Side-chain recognition between a minibinder and a Bacteroidaceae thioredoxin

Target, thioredoxin from Bacteroidaceae: MKKTITCILLTAGLTGYLSAQTPVQDKSDKNSGKVIRMDKQMFLDNIFDYTSGSTNWKYKGEKPAVIDFYATWCGPCRMVAPLLKSLAKEYKDRIAFYKVDTDKQKELSAVMGIQSLPTIIFIPKTGQPQIIIGAANKATFRKAIEEVLLKE

Starting binder, a 63-residue minibinder: QYAFIMTSEEFREFFKAALRFAKEYFEDNKKNGKSEEDIDKYYRYAAEFLSRFYYEIIKKRLQ

Folding the sequences together gives this model.
């Protein structure tokens, strides 16, 4: 009885303490493993404000990002989309993944110089992005992530 | 599959120029207002610039 009561109190206190200290076990459910649809305002707010008059790239985000510029009529885009969706799950919590419908986001697409689809932009936390234009395999995209976004 | 990779060094020069176009476009719109025709014209100018930049990258790599 005494040890059981003491264990209950210690367990309750320890459980409360462990619950407060275990945000890491909640990682998969709280962070996006998804490719997020991005419009102009979301780009300006989270990536770079190209309306500011600045002529120097400076990424605003806290995590590296991958942005897929696509159109719904684009066959090669449909081949790339599931590869990026898989990578978004693989790199959840480390890399933010976005997609931009170029037919709906004409100004953003023009500013970013999108002429051919798909165009995938790999944005490191610091420094300059790398761009991949056209369909590629998953290993090619993973190499860009590892070498451009995570190599530091 | 067939893909073109623009390196981070190439992006730096490309996007610096693209941002100059954007700056001029948005400054002009503050003075004169903006129409759908102005957006379409800006898109065509940006596309022409990219084509030339893209050709220069490809040409350099084929040396």
């Amino acid at each position: 009885m005494k040890k059981t009561i003491t264990c209950i109190l210690l367990t309750a206190g320890l459980t409360g303490y462990l619950s407060a200290q275990t945000p890491v076990q909640d990682k998969s459910d709280k962070n996006s493993g998804k490719v997020i649809r991005m419009d102009k305002q979301m780009f300006l707010d989270n990536i770079f404000d190209y309306t500011s008059g600045s002529t120097n790239w400076k990424y605003k985000g806290e995590k590296p990002a991958v942005i897929d510029f696509y159109a719904t009529w684009c066959g090669p885009c449909r081949m790339v989309a599931p590869l990026l969706k898989s990578l978004a799950k693989e790199y959840k919590d480390r890399i933010a993944f976005y997609k931009v419908d170029t037919d709906k986001q004409k100004e953003l697409s023009a500013v970013m110089g999108i002429q051919s689809l798909p165009t995938i932009i790999f944005i490191p936390k610091t420094g300059q992005p790398q761009i991949i234009i056209g369909a590629a395999n998953k290993a090619t995209f993973r190499k860009a992530i590892e070498e451009v976004l995570l190599k530091e | 599959q067939y893909a073109f990779i623009m390196t981070s060094e190439e992006f730096r020069e490309f996007f610096k120029a693209a941002l100059r176009f954007a700056k001029e476009y948005f400054e002009d719109n503050k003075k004169n207002g903006k129409s759908e025709e102005d957006i379409d014209k800006y898109y065509r100018y940006a596309a022409e610039f990219l084509s030339r930049f893209y050709y220069e990258i490809i040409k350099k790599r084929l040396q």

The site combined an exposed strand edge on the target, Gln130 to Ile133, with a largely nonpolar surface including Phe48, Trp57, Val111 and Met112. The binder paired a short strand with that edge and laid two helices alongside. All structures and binding outcomes described here were computed, not measured. Each trial mutated the working design, the best binder up to that point, which stayed unchanged unless mutations were expressly adopted.

1. Asparagine in place of Phe4 and leucine in place of Phe11 in the binder were expected to lower affinity sharply. Phe4, on the strand, had covered target Ile133, while Phe11, in the first helix, had rested against target Trp57, Pro129 and Ile131. No reliable complex emerged. Removing both rings plausibly stripped too much nonpolar surface from around the paired strands.

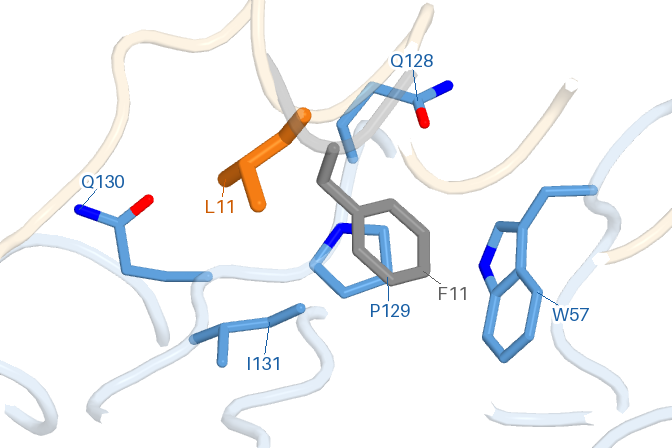
Leucine in place of Phe11 near target Trp57, Pro129 and Ile131, with the old side chain gray, the new one orange and target residues blue. These views use one predicted model apiece and draw its polar contacts as dashes; a bond that most other predictions lack is treated as absent in the text.

2. Following the introduction of leucine in place of Met6, histidine in place of Phe26 and glutamine in place of Ser51, the binder was predicted to bind far less tightly. Met6 had met target Ile131 through both backbone and side chain. Phe26, late in the first helix, had touched target Tyr50, Thr51 and Glu107, and Ser51, in the second, had grazed target Gln115. The variant could not be placed dependably, leaving the cause unresolved.

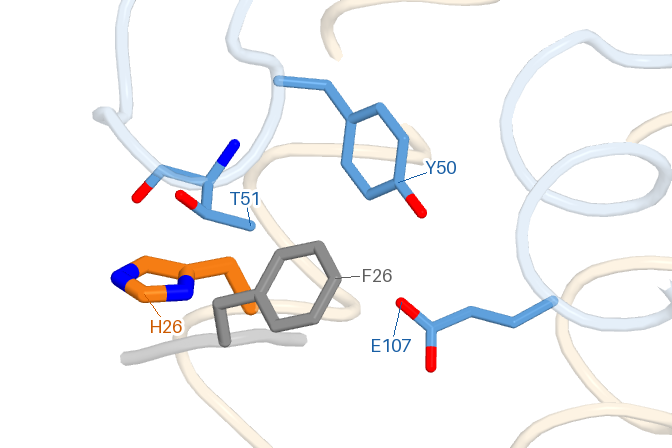
Histidine in place of Phe26, with target Tyr50, Thr51 and Glu107.

3. Consider methionine in place of Arg20, glycine in place of Ala22 and isoleucine in place of Phe26, which together left predicted binding about the same. Along the first helix, Met20 gave up target Thr55 and Gly22 only brushed target Val111, but Ile26 still reached target Tyr50 and Glu107. An aromatic ring at position 26 therefore appeared dispensable.

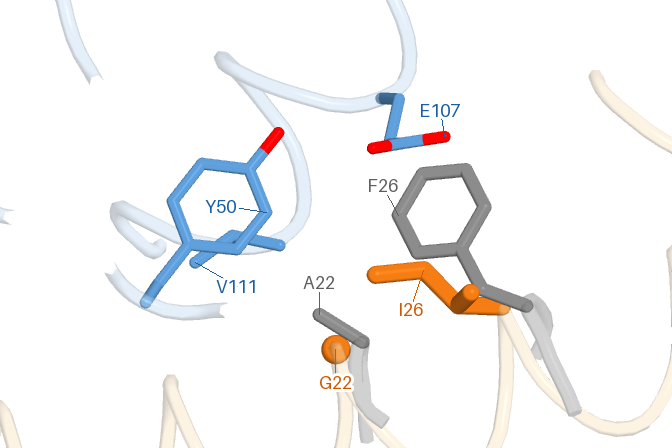
Isoleucine in place of Phe26 and glycine in place of Ala22 near target Tyr50, Glu107 and Val111, with the old binder laid onto the new pose.

4. Leucine in place of Phe4 and lysine in place of Arg12 were expected to leave affinity essentially intact. Leu4 no longer packed against target Ile133 but retained the backbone hydrogen bond to it. Lys12, in the first helix, lay against target Gln128 as arginine had. Strand pairing evidently could survive without the ring at position 4.

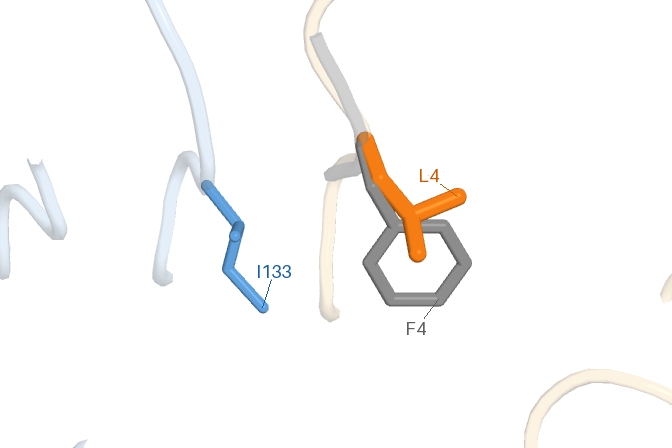
Leucine in place of Phe4, beside target Ile133.

5. With tyrosine in place of Phe4 and alanine in place of Phe14, the binder was predicted to bind much less tightly. No trustworthy pose was found. Tyrosine added a hydroxyl to the ring that had covered target Ile133, and alanine removed the first-helix ring that had lain over target Gly113. Either a poorly accommodated polar group or a packing gap could have been responsible.

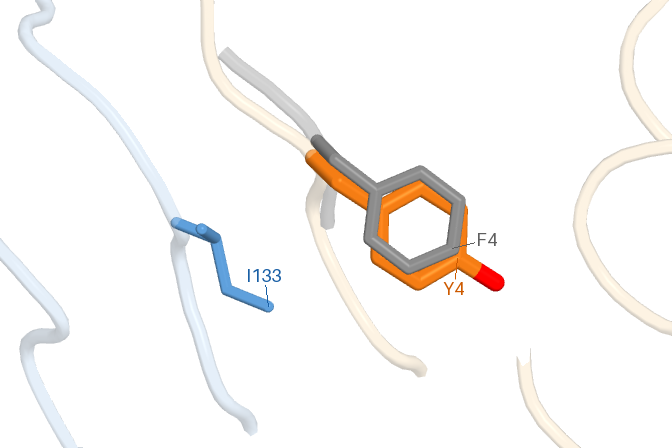
Tyrosine in place of Phe4 beside target Ile133, with the variant laid onto the earlier design's pose.

6. Consider serine in place of Ala3 and arginine in place of Lys23, which made little difference to modelled binding. Ser3, in the loop before the strand, skimmed target Ile132 to Ala136 just as alanine had. Arg23 kept lysine's contact with target Gly53 and added hydrogen bonds to the backbone of target Tyr50 and Ser54. Binder Asp40 also gained a salt bridge to target Lys106, but binder Leu19 and Arg20 lost packing, perhaps cancelling the gains.

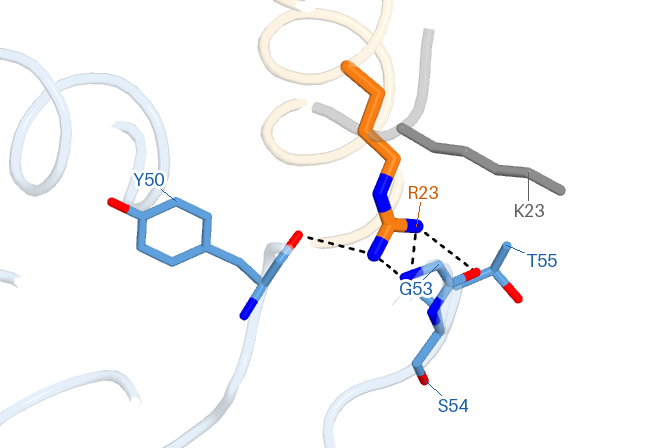
Arginine in place of Lys23, with target Tyr50, Gly53, Ser54 and Thr55.

7. Proline in place of Ala3, with tryptophan in place of both Leu19 and Tyr25, was expected to lower affinity greatly. Leu19, midway along the first helix, had nestled against target Phe48, Thr55 and Asn56, whereas Tyr25 had made no consistent contact. The complex became too uncertain to interpret. Crowding at position 19 was one possibility, and proline's restriction of the backbone before the strand was another.

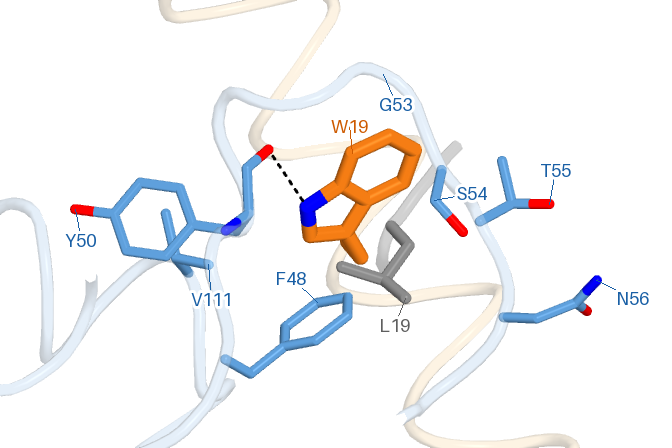
Tryptophan in place of Leu19, near target Phe48, Thr55 and Asn56.

8. Following the introduction of tyrosine in place of Ala3 and histidine in place of Phe49, the binder was predicted to bind more tightly. Where alanine had scarcely reached the target, Tyr3 spread across its Ile132, Gly134, Ala136 and Thr140. Position 49, in the second helix, made no lasting contact before or after. A flat ring covering small target residues was the likelier source of the gain, though it was not tested alone. Both mutations entered the working design.

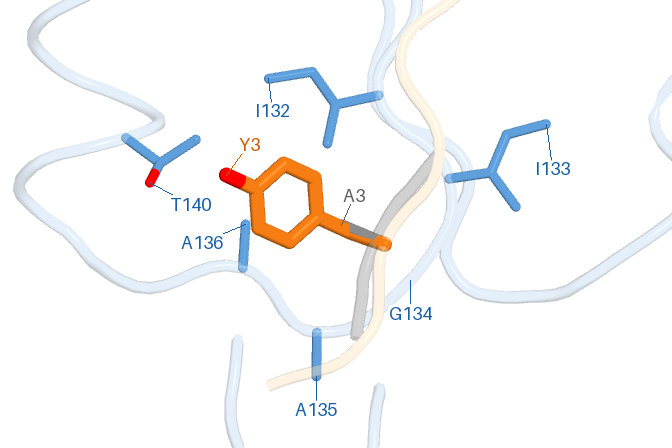
Tyrosine in place of Ala3, with target Ile132, Gly134, Ala136 and Thr140.

9. Consider leucine in place of Tyr3, lysine in place of Arg12 and asparagine in place of Ala47, which worsened predicted binding. Leu3 held only target Ala136. Lys12 preserved contact with target Gln128, and Asn47, in the second helix, formed a backbone hydrogen bond with target Gln115. Since Lys12 had been tolerated earlier, reduced coverage at position 3 seemed a reasonable explanation.

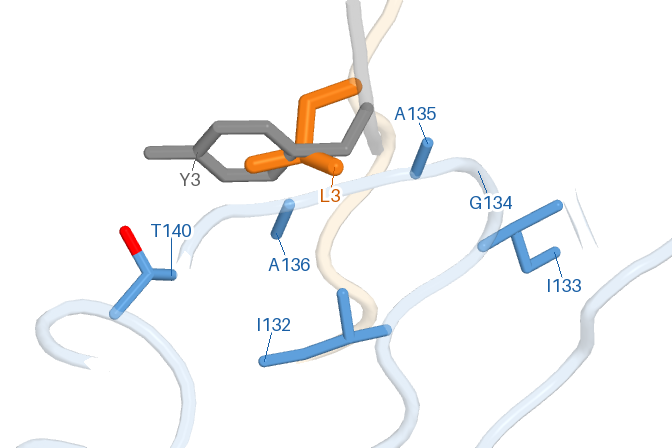
Leucine in place of Tyr3, beside target Ile132 to Ala136 and Thr140.

10. Leucine in place of Phe14, methionine in place of Leu19 and isoleucine in place of Leu50 were expected to lower affinity. Leu14 lost target Gly113 and barely reached target Ile131. Met19 exchanged target Phe48 and Asn56 for Tyr50 and Val111, while Ile50, in the second helix, settled more closely on target Gly113 and Gln115. These new contacts may have failed to replace the ring at position 14.

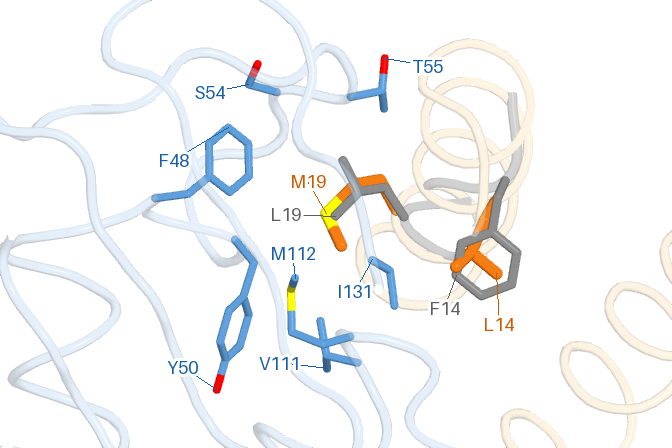
Methionine in place of Leu19 and leucine in place of Phe14, with target Phe48, Tyr50, Thr55, Val111 and Ile131.

11. With aspartate in place of Gln1, leucine in place of Tyr3 and isoleucine in place of Arg12, the binder was predicted to bind far less tightly. The terminal residue lost its backbone hydrogen bond to target Ala135, and Leu3 reached target Ile132 and Ala136 but not Gly134 or Thr140. Ile12 still touched target Gln128. The combined losses suggested a loosened amino terminus.

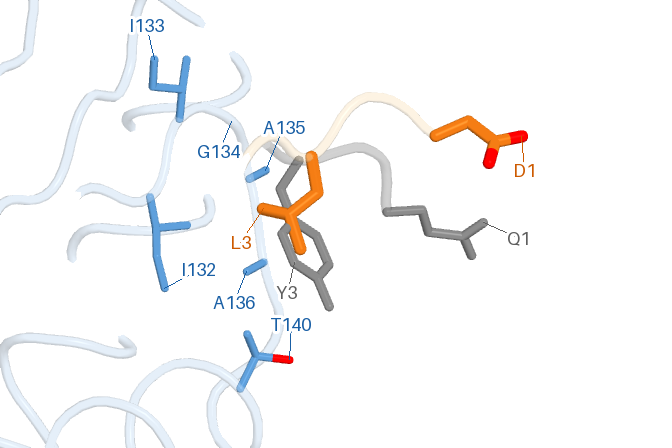
Leucine in place of Tyr3 and aspartate in place of Gln1, beside target Ile132 to Ala136 and Thr140.

12. Consider tyrosine in place of both Phe14 and Lys16, with serine in place of Tyr43, which worsened computed binding. Tyr14 added hydrogen bonds to target Gln115 and the Gly113 backbone, and Tyr16 packed against target Thr55, which lysine had merely grazed. In the second helix, however, Ser43 surrendered tyrosine's packing on target Ala110 and its hydrogen bond to the target Ile114 backbone. That loss may have outweighed the additions.

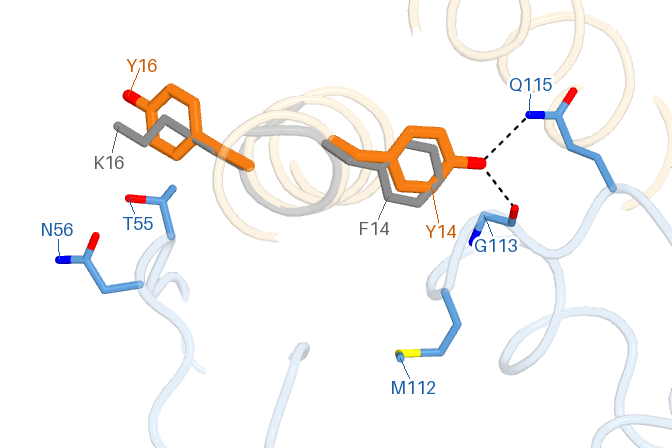
Tyrosine in place of Phe14 and of Lys16, with target Thr55, Gly113 and Gln115.

13. Tryptophan in place of Tyr3, phenylalanine in place of Leu19 and tryptophan in place of Ser51 were expected to lower affinity steeply. Each enlarged a side chain at the interface, near target Gly134, Thr55 and Gln115 respectively. No credible arrangement of the complex remained. Excess bulk was a plausible cause, but it could not be traced to one position.

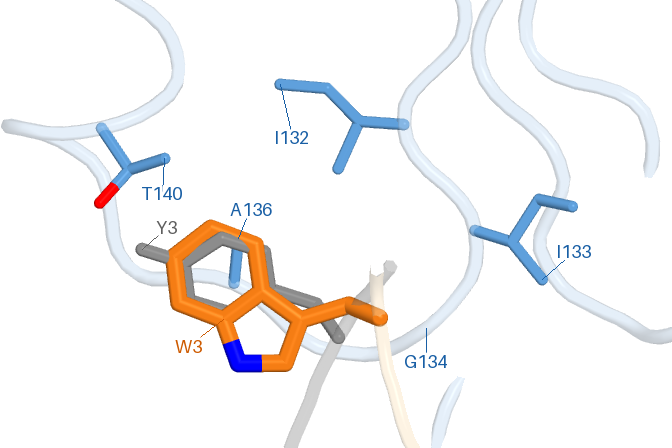
Tryptophan in place of Tyr3 near target Ile132, Gly134, Ala136 and Thr140, with the variant laid onto the earlier design's pose.

14. Following the introduction of tryptophan in place of Leu19, histidine in place of Tyr25 and serine in place of Leu50, the binder was predicted to bind much less tightly. Trp19 lay against target Tyr50, Thr55 and Val111, having left Phe48 and Asn56. His25 lost tyrosine's contact with target Glu107, while Ser50 touched target Gly113. Binder Phe26 and Tyr42 also shed contacts, consistent with a large ring at position 19 disturbing the seating of the helices.

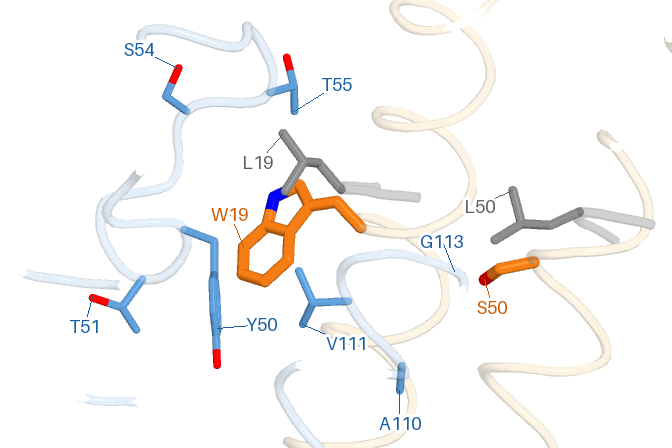
Tryptophan in place of Leu19 and serine in place of Leu50, with target Tyr50, Thr55, Val111 and Gly113.

15. Consider leucine in place of Met6 and arginine in place of Lys16, which weakened predicted binding. Leu6 retained both hydrogen bonding and packing with target Ile131, and Arg16 remained at the fringe of target Thr55 and Asn56. The contacts did not explain the decline.

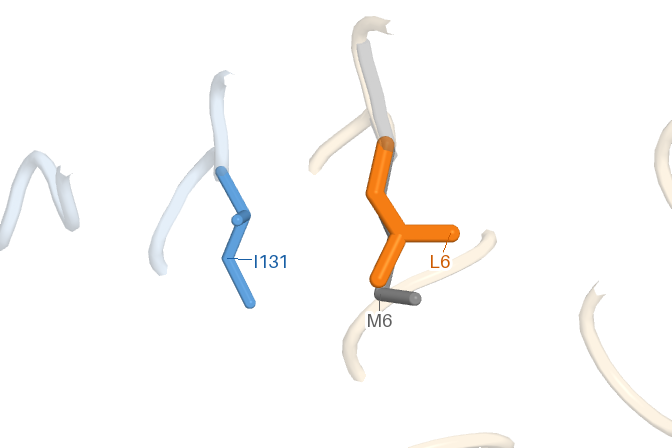
Leucine in place of Met6, beside target Ile131.

16. Tyrosine in place of Phe14, methionine in place of Leu50 and valine in place of Tyr54 were expected to raise affinity greatly. Tyr14 kept its ring over target Gly113 and hydrogen-bonded to that residue's backbone. In the second helix, Met50 packed against target Gln115, which leucine had only brushed, and Val54 kept Gln115 while releasing target Ile133. Binder Ile39, Tyr43 and Ala46 gained contacts with target Glu107, Lys106 and Ala110 respectively, suggesting a better-seated helix. No single mutation could be credited, especially as Tyr14 had also appeared in trial 12. All three entered the working design.

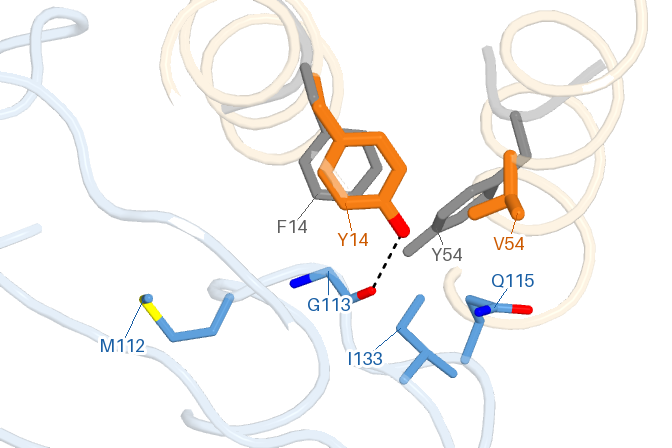
Tyrosine in place of Phe14 and valine in place of Tyr54, with target Gly113, Gln115 and Ile133.

17. With proline in place of Glu24 and arginine in place of Tyr43, the binder was predicted to bind less tightly. Arg43 gained a salt bridge to target Asp103 and a hydrogen bond to the target Thr102 backbone, but left target Ser109 and Ala110 and brought positive charge close to target Lys106. Position 24 stayed clear of the target, although proline may have distorted the first helix.

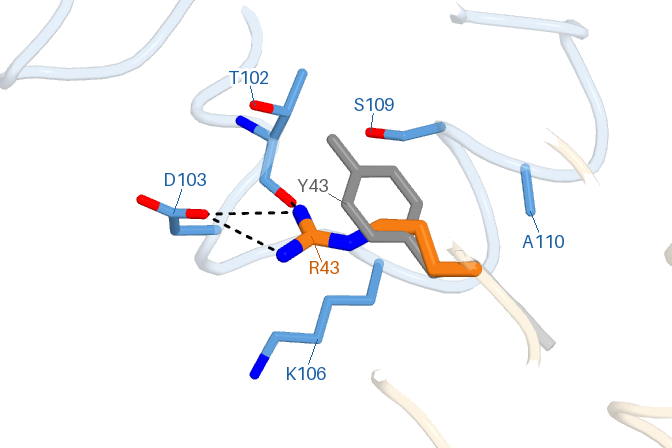
Arginine in place of Tyr43, with target Thr102, Asp103, Lys106, Ser109 and Ala110.

18. Consider glycine in place of Tyr3 and glutamate in place of Ser8, which severely worsened modelled binding. Gly3 barely met the surface that tyrosine had covered. Glu8, at the start of the first helix, still touched target Gln128 but lacked serine's hydrogen bonds to the backbone of target Gln128 and Pro129. Binder Ile5 and Phe11 lost packing too, as though the strand had loosened at both ends.

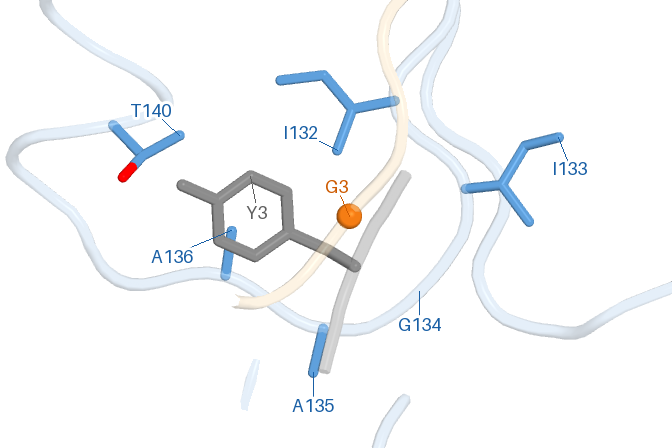
Glycine in place of Tyr3, beside target Ile132 to Ala136 and Thr140.

19. Isoleucine in place of Met6, methionine in place of Leu19 and arginine in place of Ala47 were expected to leave affinity roughly intact. Ile6 maintained the pairing with target Ile131 and also reached target Ile133, which binder Phe4 ceased to pack against. Met19 added target Tyr50 to its contact with Thr55, and Arg47 touched target Gln115 as alanine had. Contacts appeared to be redistributed without net benefit.

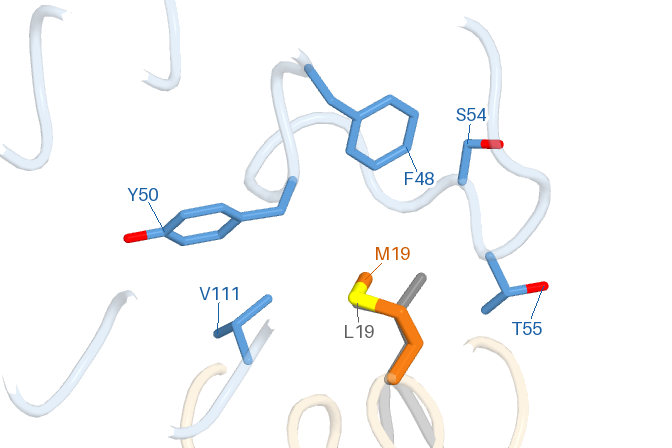
Methionine in place of Leu19, with target Phe48, Tyr50, Thr55 and Val111.

The best design was that of trial 16, carrying Tyr3, Tyr14, His49, Met50 and Val54. Its interface was modelled with confidence, and it was predicted to bind far better than the starting binder.

Final binder: QYYFIMTSEEFREYFKAALRFAKEYFEDNKKNGKSEEDIDKYYRYAAEHMSRFVYEIIKKRLQ

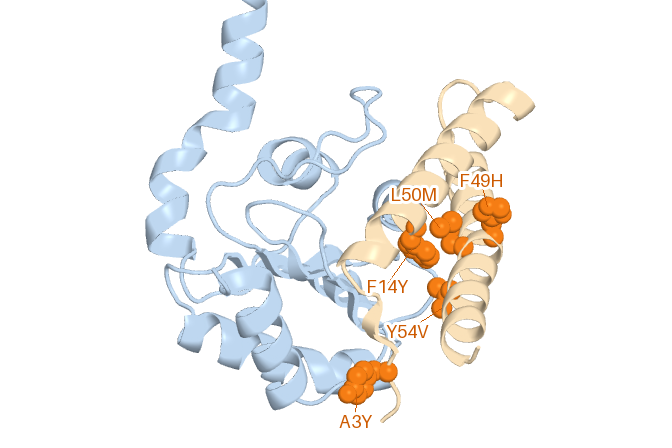
The final complex, with the target pale blue, the binder pale orange and the side chains that differ from the start as orange spheres.

The predictions favored a binder that paired its backbone at positions 4 and 6 with target Ile133 and Ile131, using nonpolar side chains: phenylalanine or leucine at 4, and methionine or isoleucine at 6. Flanking this strand, they favored tyrosine at 3 over the target's Gly134 and Ala136, and serine at 8 to bond with its Gln128 and Pro129 backbone. The first helix did best with phenylalanines at 11 and 15 against target Trp57, tyrosine at 14 over target Gly113, and leucine or methionine at 19. The second did best with tyrosine at 43 against target Ala110, and methionine at 50 together with valine at 54 against target Gln115.

The predictions disfavored variants with aromatic bulk at 19, a polar group at 4, leucine at 6, or replacements for the rings at 3, 11, 14 and 43 beyond those just described, although every such change was tested alongside others. Added hydrogen bonds and salt bridges gave no predicted advantage in several variants that also lost packing, so the evidence favored securing the nonpolar fit first.